Redesigning an antibody against an ArsR family regulator

The target is an ArsR family transcriptional regulator from Bacteroidota.

Target sequence: MKLINFDQQELEQKSEALKAMAHPVRLAILQYLIENKKLSVTEIHELLNMEQATTSHHLGILKNRGVLASQRDGKNTFYFIRNEQMKKLVETIISAKI

Starting antibody Fv: VH: QVQLVQSGAEVKKPGSSVKVSCKASGGSSSSSGISWVRQAPGQGLEWMGWISRILGIPNYAQKFQGRVIITADESSNTAYMELNSLKSEDTAVYYCAKLSIIRNEKKDDGVAFILDIWGQGTMVTVSS VL: DIVLTQTPLSLPVSLGDQASISCRSSQSLEGILGNTRLHWYLQKPGQSPKLLIYKVSNRFSGVPDRFSGSGSGTDFTLKISRVEAEDLGVYFCSQEGENLRTTFGAGTKLELK

This is the structural model for those sequences.
């Protein structure tokens, strides 16, 4: 008998989101997105002062694991934090003193 | 509001180095980073480079590549610009400026990065 | 690097005159979505520069409406409809490109005749 329930799936989704945030560059991205509602890949790599390909890689990790969403507008892809609950979680992480 | 306070004037000999500090105070309004701009007497503004706020990654104007080092100390809210191998033509006022994102409020045509708050400037004189 | 050429370098005026300052770039500044990162700063004597106009035509907070900016592509203009004593100083255009690499024009000194 396979016992899969919503609690187990929810824990796995939460774990993947936490893993996606566990990187200095990705935390920096999240801090900029807290400060600015949405940003394009171009704007983010400029803010980070990093290569665009590297920046896109980190954005993909955050999106694929449910932290960010994106919206295409012409040739630009804009990224933003997925929802208000995730935004509050990110704000807590960024503001916490360790 | 945020203020940028720079270290005092310096007199240097050719071949030496100078390190100018720029301390942010008066709030927690973080920016995209700190830019450094100099102005020789009677001359225009010359961009030297900038440092990103969160990751502390610098970028330098080609003219200064190899002679300038821009750093930041997050714990003290202070940025630094060090210029090595000084020459008489490096005599200038050195400014730090807060680099900030700005949008057109009426038209969604992307962002720009402006220098909205400037330090008071630091006079560096290079003479024998 | 992109070169910004300002004309004139010196602009003598009487108070109440209209003033017009040109900034020409060596390359088109038209960006993605028509985003043009061309800005104007004023440096009054003995002071640090201050932002006046951002993104070609947008007045920064606290800037009087006698200042206006226009232009596109490679040609940009700052106009002052009626010059006041507080407007005297040096005007700089600026642009930033990829990795926020910034250049300034050489400046235009607005001064009394």
């Amino acid at each position: 008998m396979k016992l899969i329930n919503f609690d187990q799936q929810e824990l796995e989704q939460k774990s993947e989101a936490l893993k996606a945030m566990a990187h200095p560059v990705r935390l920096a991205i999240l801090q900029y997105l807290i400060e600015n509602k949405k940003l394009s890949v171009t704007e983010i790599h400029e803010l980070l002062n990093m290569e665009q390909a590297t920046t896109s890689h980190h954005l993909g990790i955050l999106k694929n694991r449910g932290v960010l969403a994106s919206q295409r507008d012409g040739k630009n892809t804009f990224y933003f934090i997925r929802n208000e609950q995730m935004k509050k979680l990110v704000e807590t992480i960024i503001s916490a003193k360790i | 509001q945020v203020q940028l306070v720079q270290s005092g004037a310096e007199v240097k000999k050719p071949g030496s180095s100078v390190k100018v500090s720029c301390k942010a105070s008066g709030g927690s309004s973080s920016s995209s980073g700190i830019s450094w701009v100099r102005q020789a007497p009677g001359q225009g503004l010359e961009w030297m480079g900038w440092i990103s706020r969160i990751l502390g990654i610098p970028n330098y104007a080609q003219k200064f590549q190899g002679r300038v080092i821009i750093t930041a100390d997050e714990s003290s809210n202070t940025a630094y610009m060090e210029l090595n191998s000084l020459k008489s033509e490096d005599t200038a006022v050195y400014y730090c400026a807060k680099l900030s994102i700005i949008r057109n409020e009426k038209k969604d045509d992307g962002v720009a990065f402006i220098l909205d708050i400037w330090g008071q400037g630091t006079m560096v004189t290079v003479s024998s | 690097d992109i070169v910004l050429t300002q004309t004139p370098l010196s602009l003598p005026v009487s108070l109440g005159d209209q003033a017009s300052i040109s900034c020409r770039s060596s390359q088109s500044l038209e960006g993605i979505l028509g985003n043009t990162r061309l800005h104007w700063y004023l440096q009054k004597p003995g002071q640090s520069p201050k932002l006046l106009i951002y993104k070609v035509s947008n007045r920064f907070s606290g800037v009087p409406d006698r200042f206006s900016g226009s232009g596109s592509g490679t040609d940009f203009t700052l106009k002052i409809s009626r010059v006041e004593a507080e407007d005297l100083g040096v005007y700089f255009c600026s642009q930033e490109g990829e990795n926020l690499r910034t250049t300034f024009g050489a400046g235009t000194k607005l001064e009394l005749k």

All structures and outcomes here come from a structural model, so they are predictions that no measurement has verified.

The first variant is H:Leu55Ser/H:Phe113Leu/L:Leu100Gly (H: and L: mark the antibody's heavy and light chains, each numbered sequentially; unprefixed residues are the target's). H:Leu55, in CDR-H2, rests against Ala28 and Leu48. H:Phe113, in CDR-H3, lies on Glu46 and Leu47, and L:Leu100, in CDR-L3, also meets Glu46. The variant scores below the starting design, and the model cannot place it reliably. Shrinking three hydrophobic side chains probably removes too much buried surface.

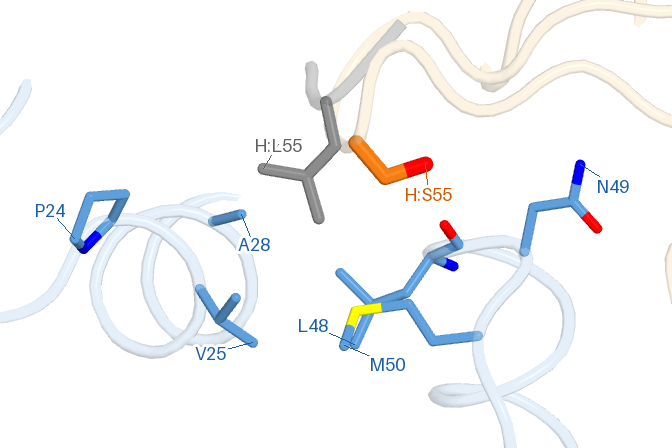
H:Leu55Ser, overlaid on the starting pose near Ala28 and Leu48, with the old side chain gray, the new one orange and target residues blue. Dashes in these pictures mark polar contacts in a single prediction; the text counts only contacts that most of the models share.

H:Asn104Arg alters a CDR-H3 residue that has no stable contact with the target. The change is predicted to be neutral. Arginine finds no partner either, which likely explains why the added length and charge matter little. The starting design remains the current lead.

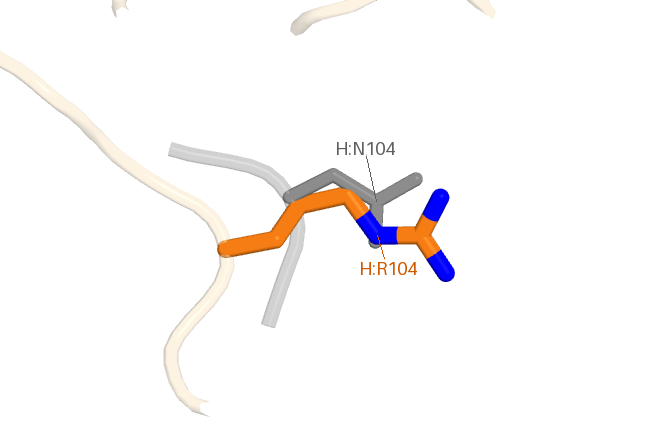
H:Asn104Arg, with no target residue near enough to draw.

Next comes H:Ile54Phe/H:Ile57Gly/H:Val111Pro. In CDR-H2, H:Ile54 sits against Ala28, Gln31 and Tyr32 on a target helix, while H:Ile57 touches Asn49 and Met50 and hydrogen bonds to Asn49 through its backbone. H:Val111, in CDR-H3, has both packing and a backbone hydrogen bond with Glu43. Predicted affinity falls, and no dependable pose emerges. Glycine gives up side-chain packing and proline has no backbone NH to donate, so several causes are plausible.

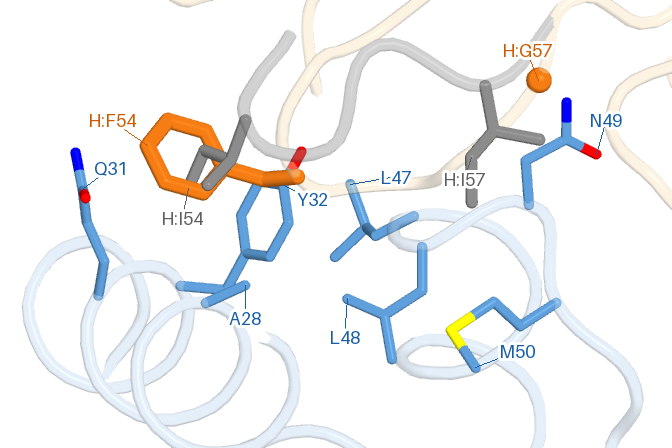
H:Ile54Phe and H:Ile57Gly, overlaid on the starting pose beside Ala28, Gln31, Tyr32, Asn49 and Met50.

H:Leu55Arg/H:Ile57Ser/H:Val111Asp puts polar groups in place of the side chains that cover Ala28 and Leu48, Asn49 and Met50, and Glu43, respectively. This is predicted to weaken binding, and the pose is uncertain. Arginine may suit a nonpolar patch poorly, and aspartate could repel Glu43, though neither is tested separately.

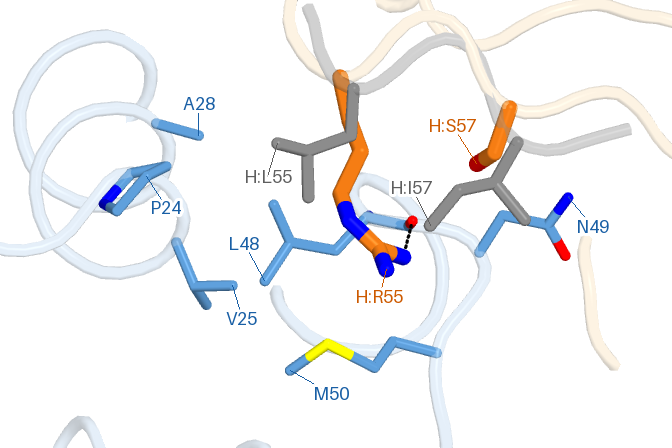
H:Leu55Arg and H:Ile57Ser near Ala28, Leu48, Asn49 and Met50.

H:Ser52His enlarges a CDR-H2 residue that only grazes Leu47, Leu48 and Asn49. It is predicted to be deleterious, with no trustworthy placement of the antibody. A likely reading is that serine occupies a tight space with no room for a ring.

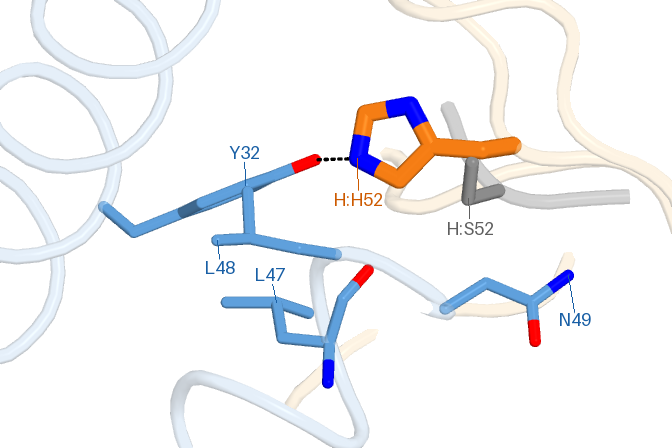
H:Ser52His beside Tyr32, Leu47, Leu48 and Asn49.

L:Arg37His replaces the CDR-L1 arginine that forms a salt bridge with Glu46. The variant scores below the current lead, still the starting design, and its binding mode is unresolved. Histidine is shorter and mostly uncharged at neutral pH, so it probably cannot sustain the ion pair.

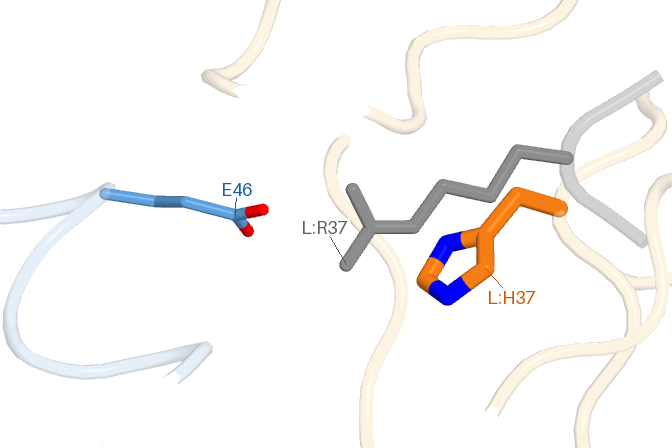
L:Arg37His and the target's Glu46.

H:Gly110His adds a side chain where CDR-H3 just brushes Glu43. The change is predicted to improve binding, and this variant becomes the current lead. The histidine hydrogen bonds to Asn76 and packs against both Asn76 and Phe78, on the target's strands. A ring that is both flat and polar seems well matched to an amide next to an aromatic residue.

Other contacts shift too. H:Trp50 reaches Leu47, H:Arg103 bonds to the backbone of Asn36, and H:Asp109 settles against Lys38. The H:Asp108 salt bridge to Lys38 disappears, as does the packing of H:Ile57 on Met50 and H:Phe113 on Glu46.

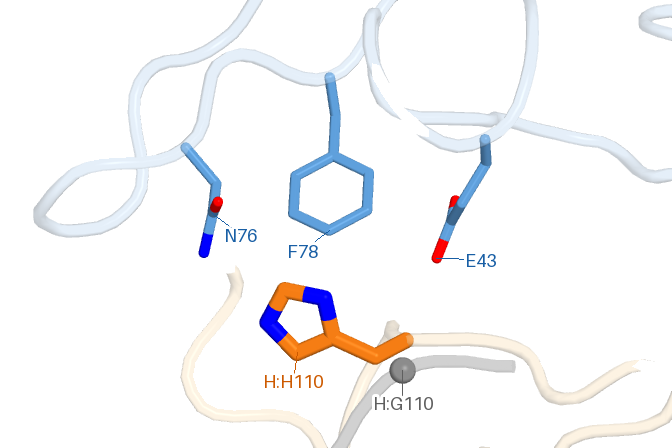
H:Gly110His with Glu43, Asn76 and Phe78.

H:Ser52Val/H:Arg103Val/H:Asp109Glu starts from this new lead. H:Ser52 lightly touches Leu47, Leu48 and Asn49, and H:Arg103, in CDR-H3, hydrogen bonds to the backbone of Asn36 and Lys38. H:Asp109 pairs with Lys38 and contacts Phe78, close to the similarly charged Asp73. Predicted affinity falls sharply, and the model settles on no clear pose. Valine cannot reproduce arginine's hydrogen bonds and may crowd position H:52, but the blame cannot be divided.

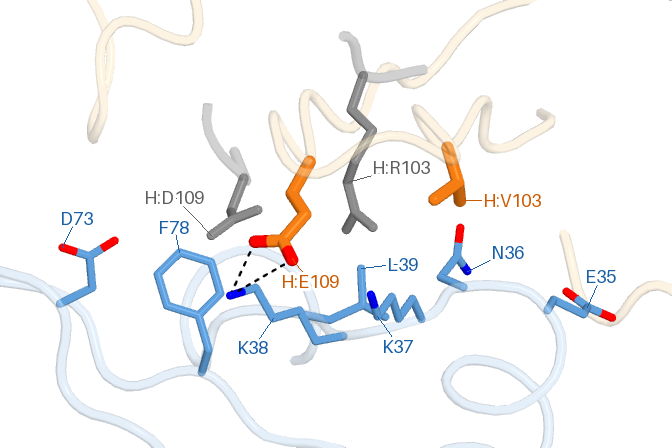
H:Asp109Glu and H:Arg103Val near Asn36, Lys38, Asp73 and Phe78.

In H:Ser32Ala/H:Ile54Leu/L:Ile32Ser, the CDR-H1 serine skims Tyr32 and Leu47, H:Ile54 lies on Ala28, Gln31 and Tyr32, and the CDR-L1 isoleucine just reaches Asn76. The combination is predicted to strengthen binding greatly, and all three changes are carried forward. H:Ala32 and H:Leu54 keep their predecessors' partners, while L:Ser32 makes no lasting contact. H:Asp109 leaves Lys38 and Phe78, H:Asp108 recovers its bridge to Lys38, and H:His110 adds a hydrogen bond to Glu43. Leucine may fit the helix more comfortably, and alanine may suit its nonpolar neighbors, but the contacts do not account for so large a gain.

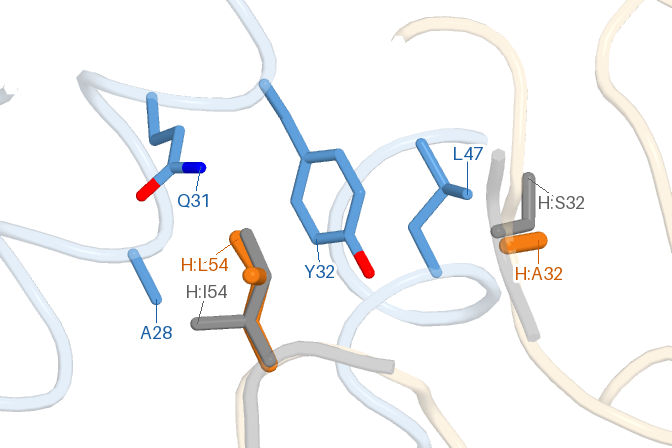
H:Ile54Leu and H:Ser32Ala with Ala28, Gln31, Tyr32 and Leu47.

H:Asp108Glu/L:Arg37Glu/L:Asn99Gly alters the residues bridging to Lys38 and Glu46, along with a CDR-L3 asparagine at the edge of His45, Glu46, Asn49 and Met50. It is predicted to impair binding. Neither new glutamate holds a contact, and the glycine only grazes Glu46 and Asn49. H:Arg103 also loses Asn36, and H:Val111 loses packing on Leu39. Reversing the charge opposite Glu46 is a likely contributor, consistent with the earlier histidine result at L:37.

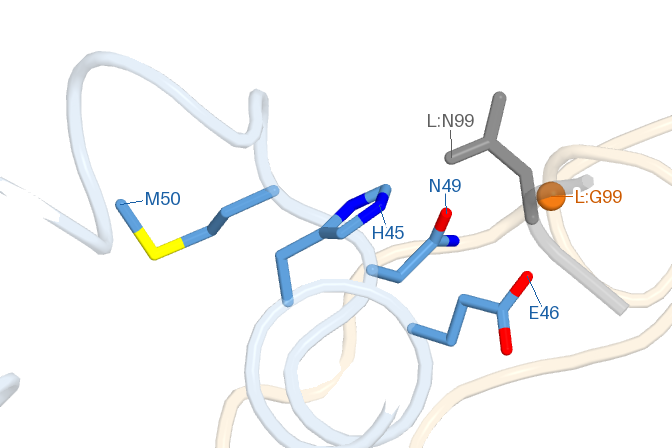
L:Asn99Gly beside His45, Glu46, Asn49 and Met50.

H:Ala32Leu/H:Leu54Val/L:Leu100Ile reshapes three nonpolar residues: the alanine near Tyr32 and Leu47, the leucine on Ala28, Gln31 and Tyr32, and the leucine on Glu46. The variant scores far below the current lead and cannot be positioned with confidence. Since all three remain hydrophobic, shape is the probable issue. Leucine may be too big for H:32, and valine too short for H:54.

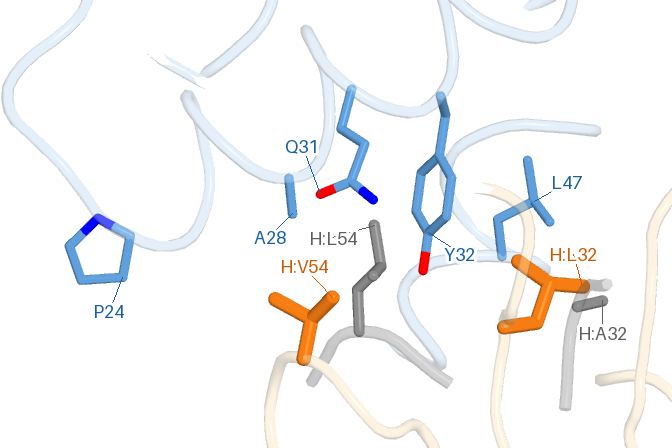
H:Leu54Val and H:Ala32Leu near Ala28, Gln31, Tyr32 and Leu47.

L:Ser32Ala removes a hydroxyl from a residue with no persistent target contact. Predicted affinity is essentially unchanged, so serine stays. The alanine brushes Asn76, and the Lys38 salt bridge passes from H:Asp108 to H:Asp109, which comes close to Asp73. This peripheral position appears to accept either small residue.

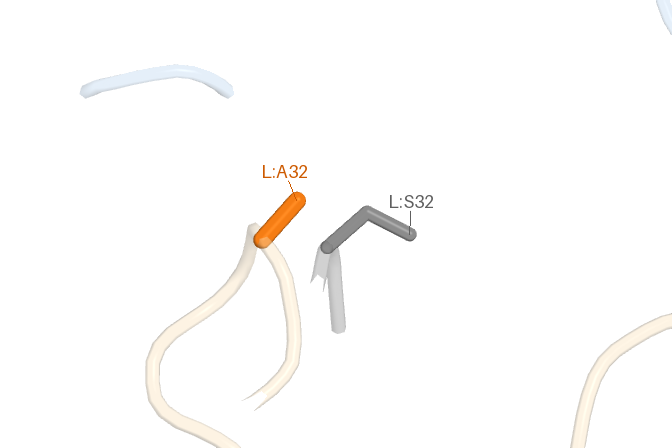
L:Ser32Ala, with no target residue close enough to show.

H:Leu54Trp/H:Pro58Asn/H:Asp108Tyr changes the leucine against Ala28, Gln31 and Tyr32, a CDR-H2 proline whose backbone bonds to Asn49, and the aspartate paired with Lys38. The set is predicted to be deleterious. Tryptophan keeps the same partners and asparagine keeps the backbone bond, while tyrosine packs against Lys38 in place of the salt bridge. The lost charge pair, the extra bulk or a loop loosened without its proline could each contribute.

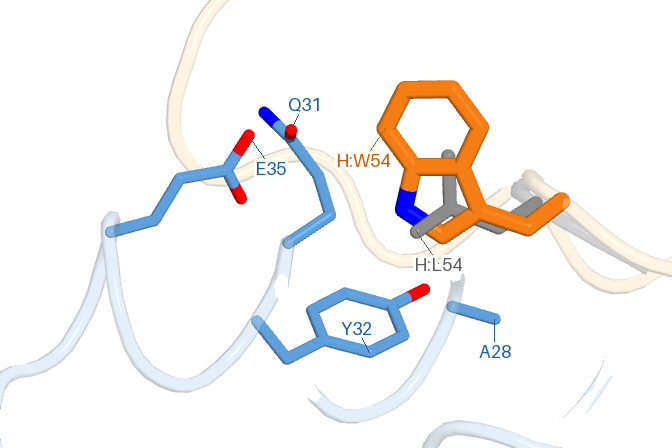
H:Leu54Trp with Ala28, Gln31, Tyr32 and Glu35.

H:Ser30Asn/H:Gly56Arg/H:Asp109Pro changes one residue in each heavy-chain CDR, none with a steady hold on the target in the current lead. The variant is predicted to be beneficial and becomes the new lead. H:Pro109 packs against Phe78, whereas H:Asn30 and H:Arg56 stay out of contact. Proline offers a nonpolar ring, may stiffen the loop and removes a negative charge near Asp73, although the gain cannot be assigned to it alone. The H:Asp108 bridge to Lys38 and the H:His110 bond to Glu43 both vanish, suggesting that neither is essential.

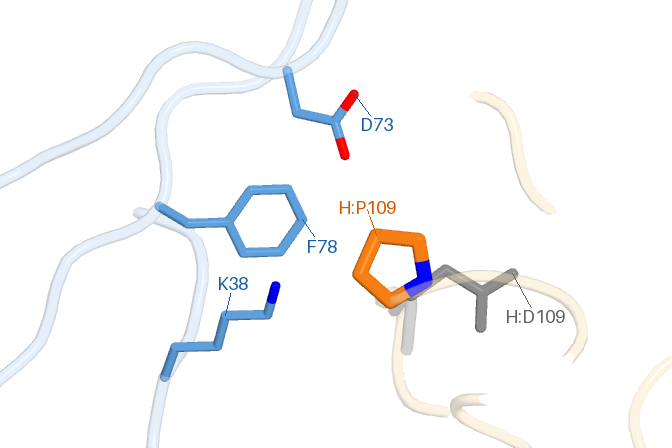
H:Asp109Pro with Lys38, Asp73 and Phe78.

H:Ser29Leu/H:Ile57His/H:Arg103Tyr replaces a CDR-H1 serine resting on Glu35, the isoleucine at Asn49, and the arginine that grips the backbone of Asn36 and Lys38. It is predicted to weaken binding substantially. The histidine retains the Asn49 contacts and adds hydrogen bonds to the backbone of Leu48 and Asn49. However, the leucine and tyrosine both disengage, and H:Leu55 loses a contact with Met50. The losses apparently outweigh the new bonds, and as with valine at H:103, the missing arginine is a suspect.

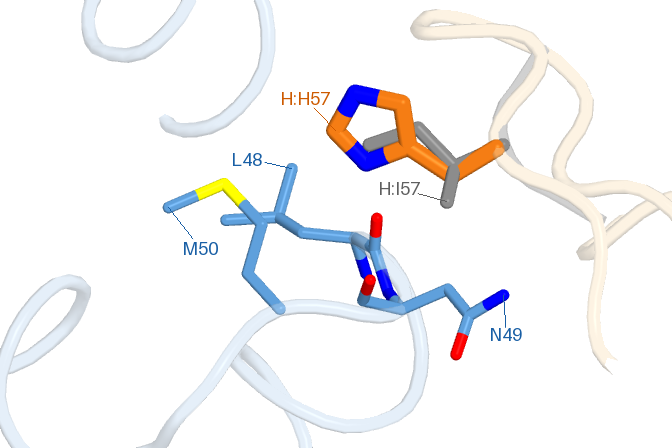
H:Ile57His beside Leu48, Asn49 and Met50.

H:Arg53Ile/H:Pro58Thr/L:Glu98Lys swaps the CDR-H2 arginine that forms a salt bridge with Glu35, the proline bonded to Asn49, and a CDR-L3 glutamate that skims Glu46. Predicted affinity falls steeply. Isoleucine only grazes Tyr32, threonine loses the backbone bond, and lysine fails to engage Glu46 despite its opposite charge. H:Ser31 and H:Ile101 gain contacts with Tyr32, while H:Leu55 loses Met50. Giving up the polar anchors at Glu35 and Asn49 together is the likeliest cause.

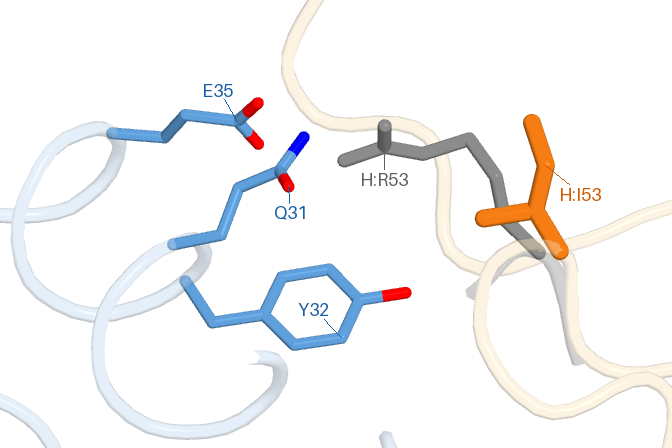
H:Arg53Ile with Gln31, Tyr32 and Glu35.

The best design overall carries H:Ser30Asn/H:Ser32Ala/H:Ile54Leu/H:Gly56Arg/H:Asp109Pro/H:Gly110His/L:Ile32Ser. It scores far above the start, and its interface is predicted with confidence.

Final sequence: VH: QVQLVQSGAEVKKPGSSVKVSCKASGGSSNSAGISWVRQAPGQGLEWMGWISRLLRIPNYAQKFQGRVIITADESSNTAYMELNSLKSEDTAVYYCAKLSIIRNEKKDPHVAFILDIWGQGTMVTVSS VL: DIVLTQTPLSLPVSLGDQASISCRSSQSLEGSLGNTRLHWYLQKPGQSPKLLIYKVSNRFSGVPDRFSGSGSGTDFTLKISRVEAEDLGVYFCSQEGENLRTTFGAGTKLELK

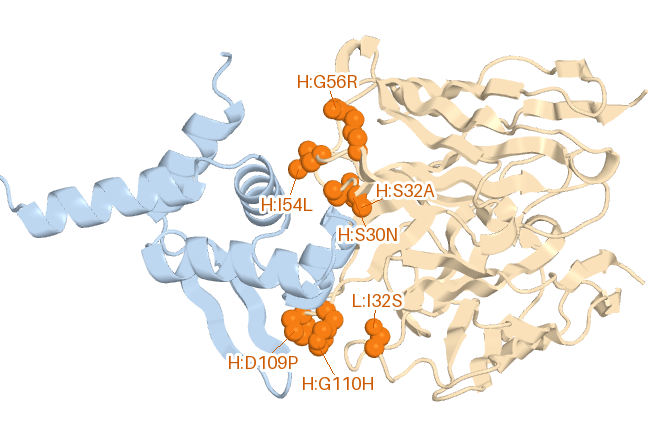
The final complex, with the target pale blue, the antibody pale orange and the changed side chains as orange spheres.

The predictions favor a binder that covers the target's helices with well-fitted hydrophobic side chains. H:Leu54 and H:Leu55 span Ala28, Gln31, Tyr32, Leu48 and Met50, while H:Ile101 and H:Phe113 meet Leu47. H:Val111 and L:Leu33 lie against Glu43, and L:Leu100 against Glu46. Small residues are preferred at H:32 and H:52. On the strands, Asn76 and Phe78 suit a polar ring at H:110, the only change predicted to help on its own, with proline fitting beside it at H:109.

Around this packing, the model favors arginines at H:53 for Glu35, at L:37 for Glu46, and at H:103 for the backbone of Asn36 and Lys38. Asn49 is held by the backbone of H:Ile57 and H:Pro58, with H:Trp50 alongside. H:104 and L:32 tolerate the single changes tried. Most other preferences are inferred from combined changes, but the predictions argue against replacing those arginines or H:Pro58, shrinking or charging the hydrophobic contacts, and adding bulk where a small residue already sits close to the target.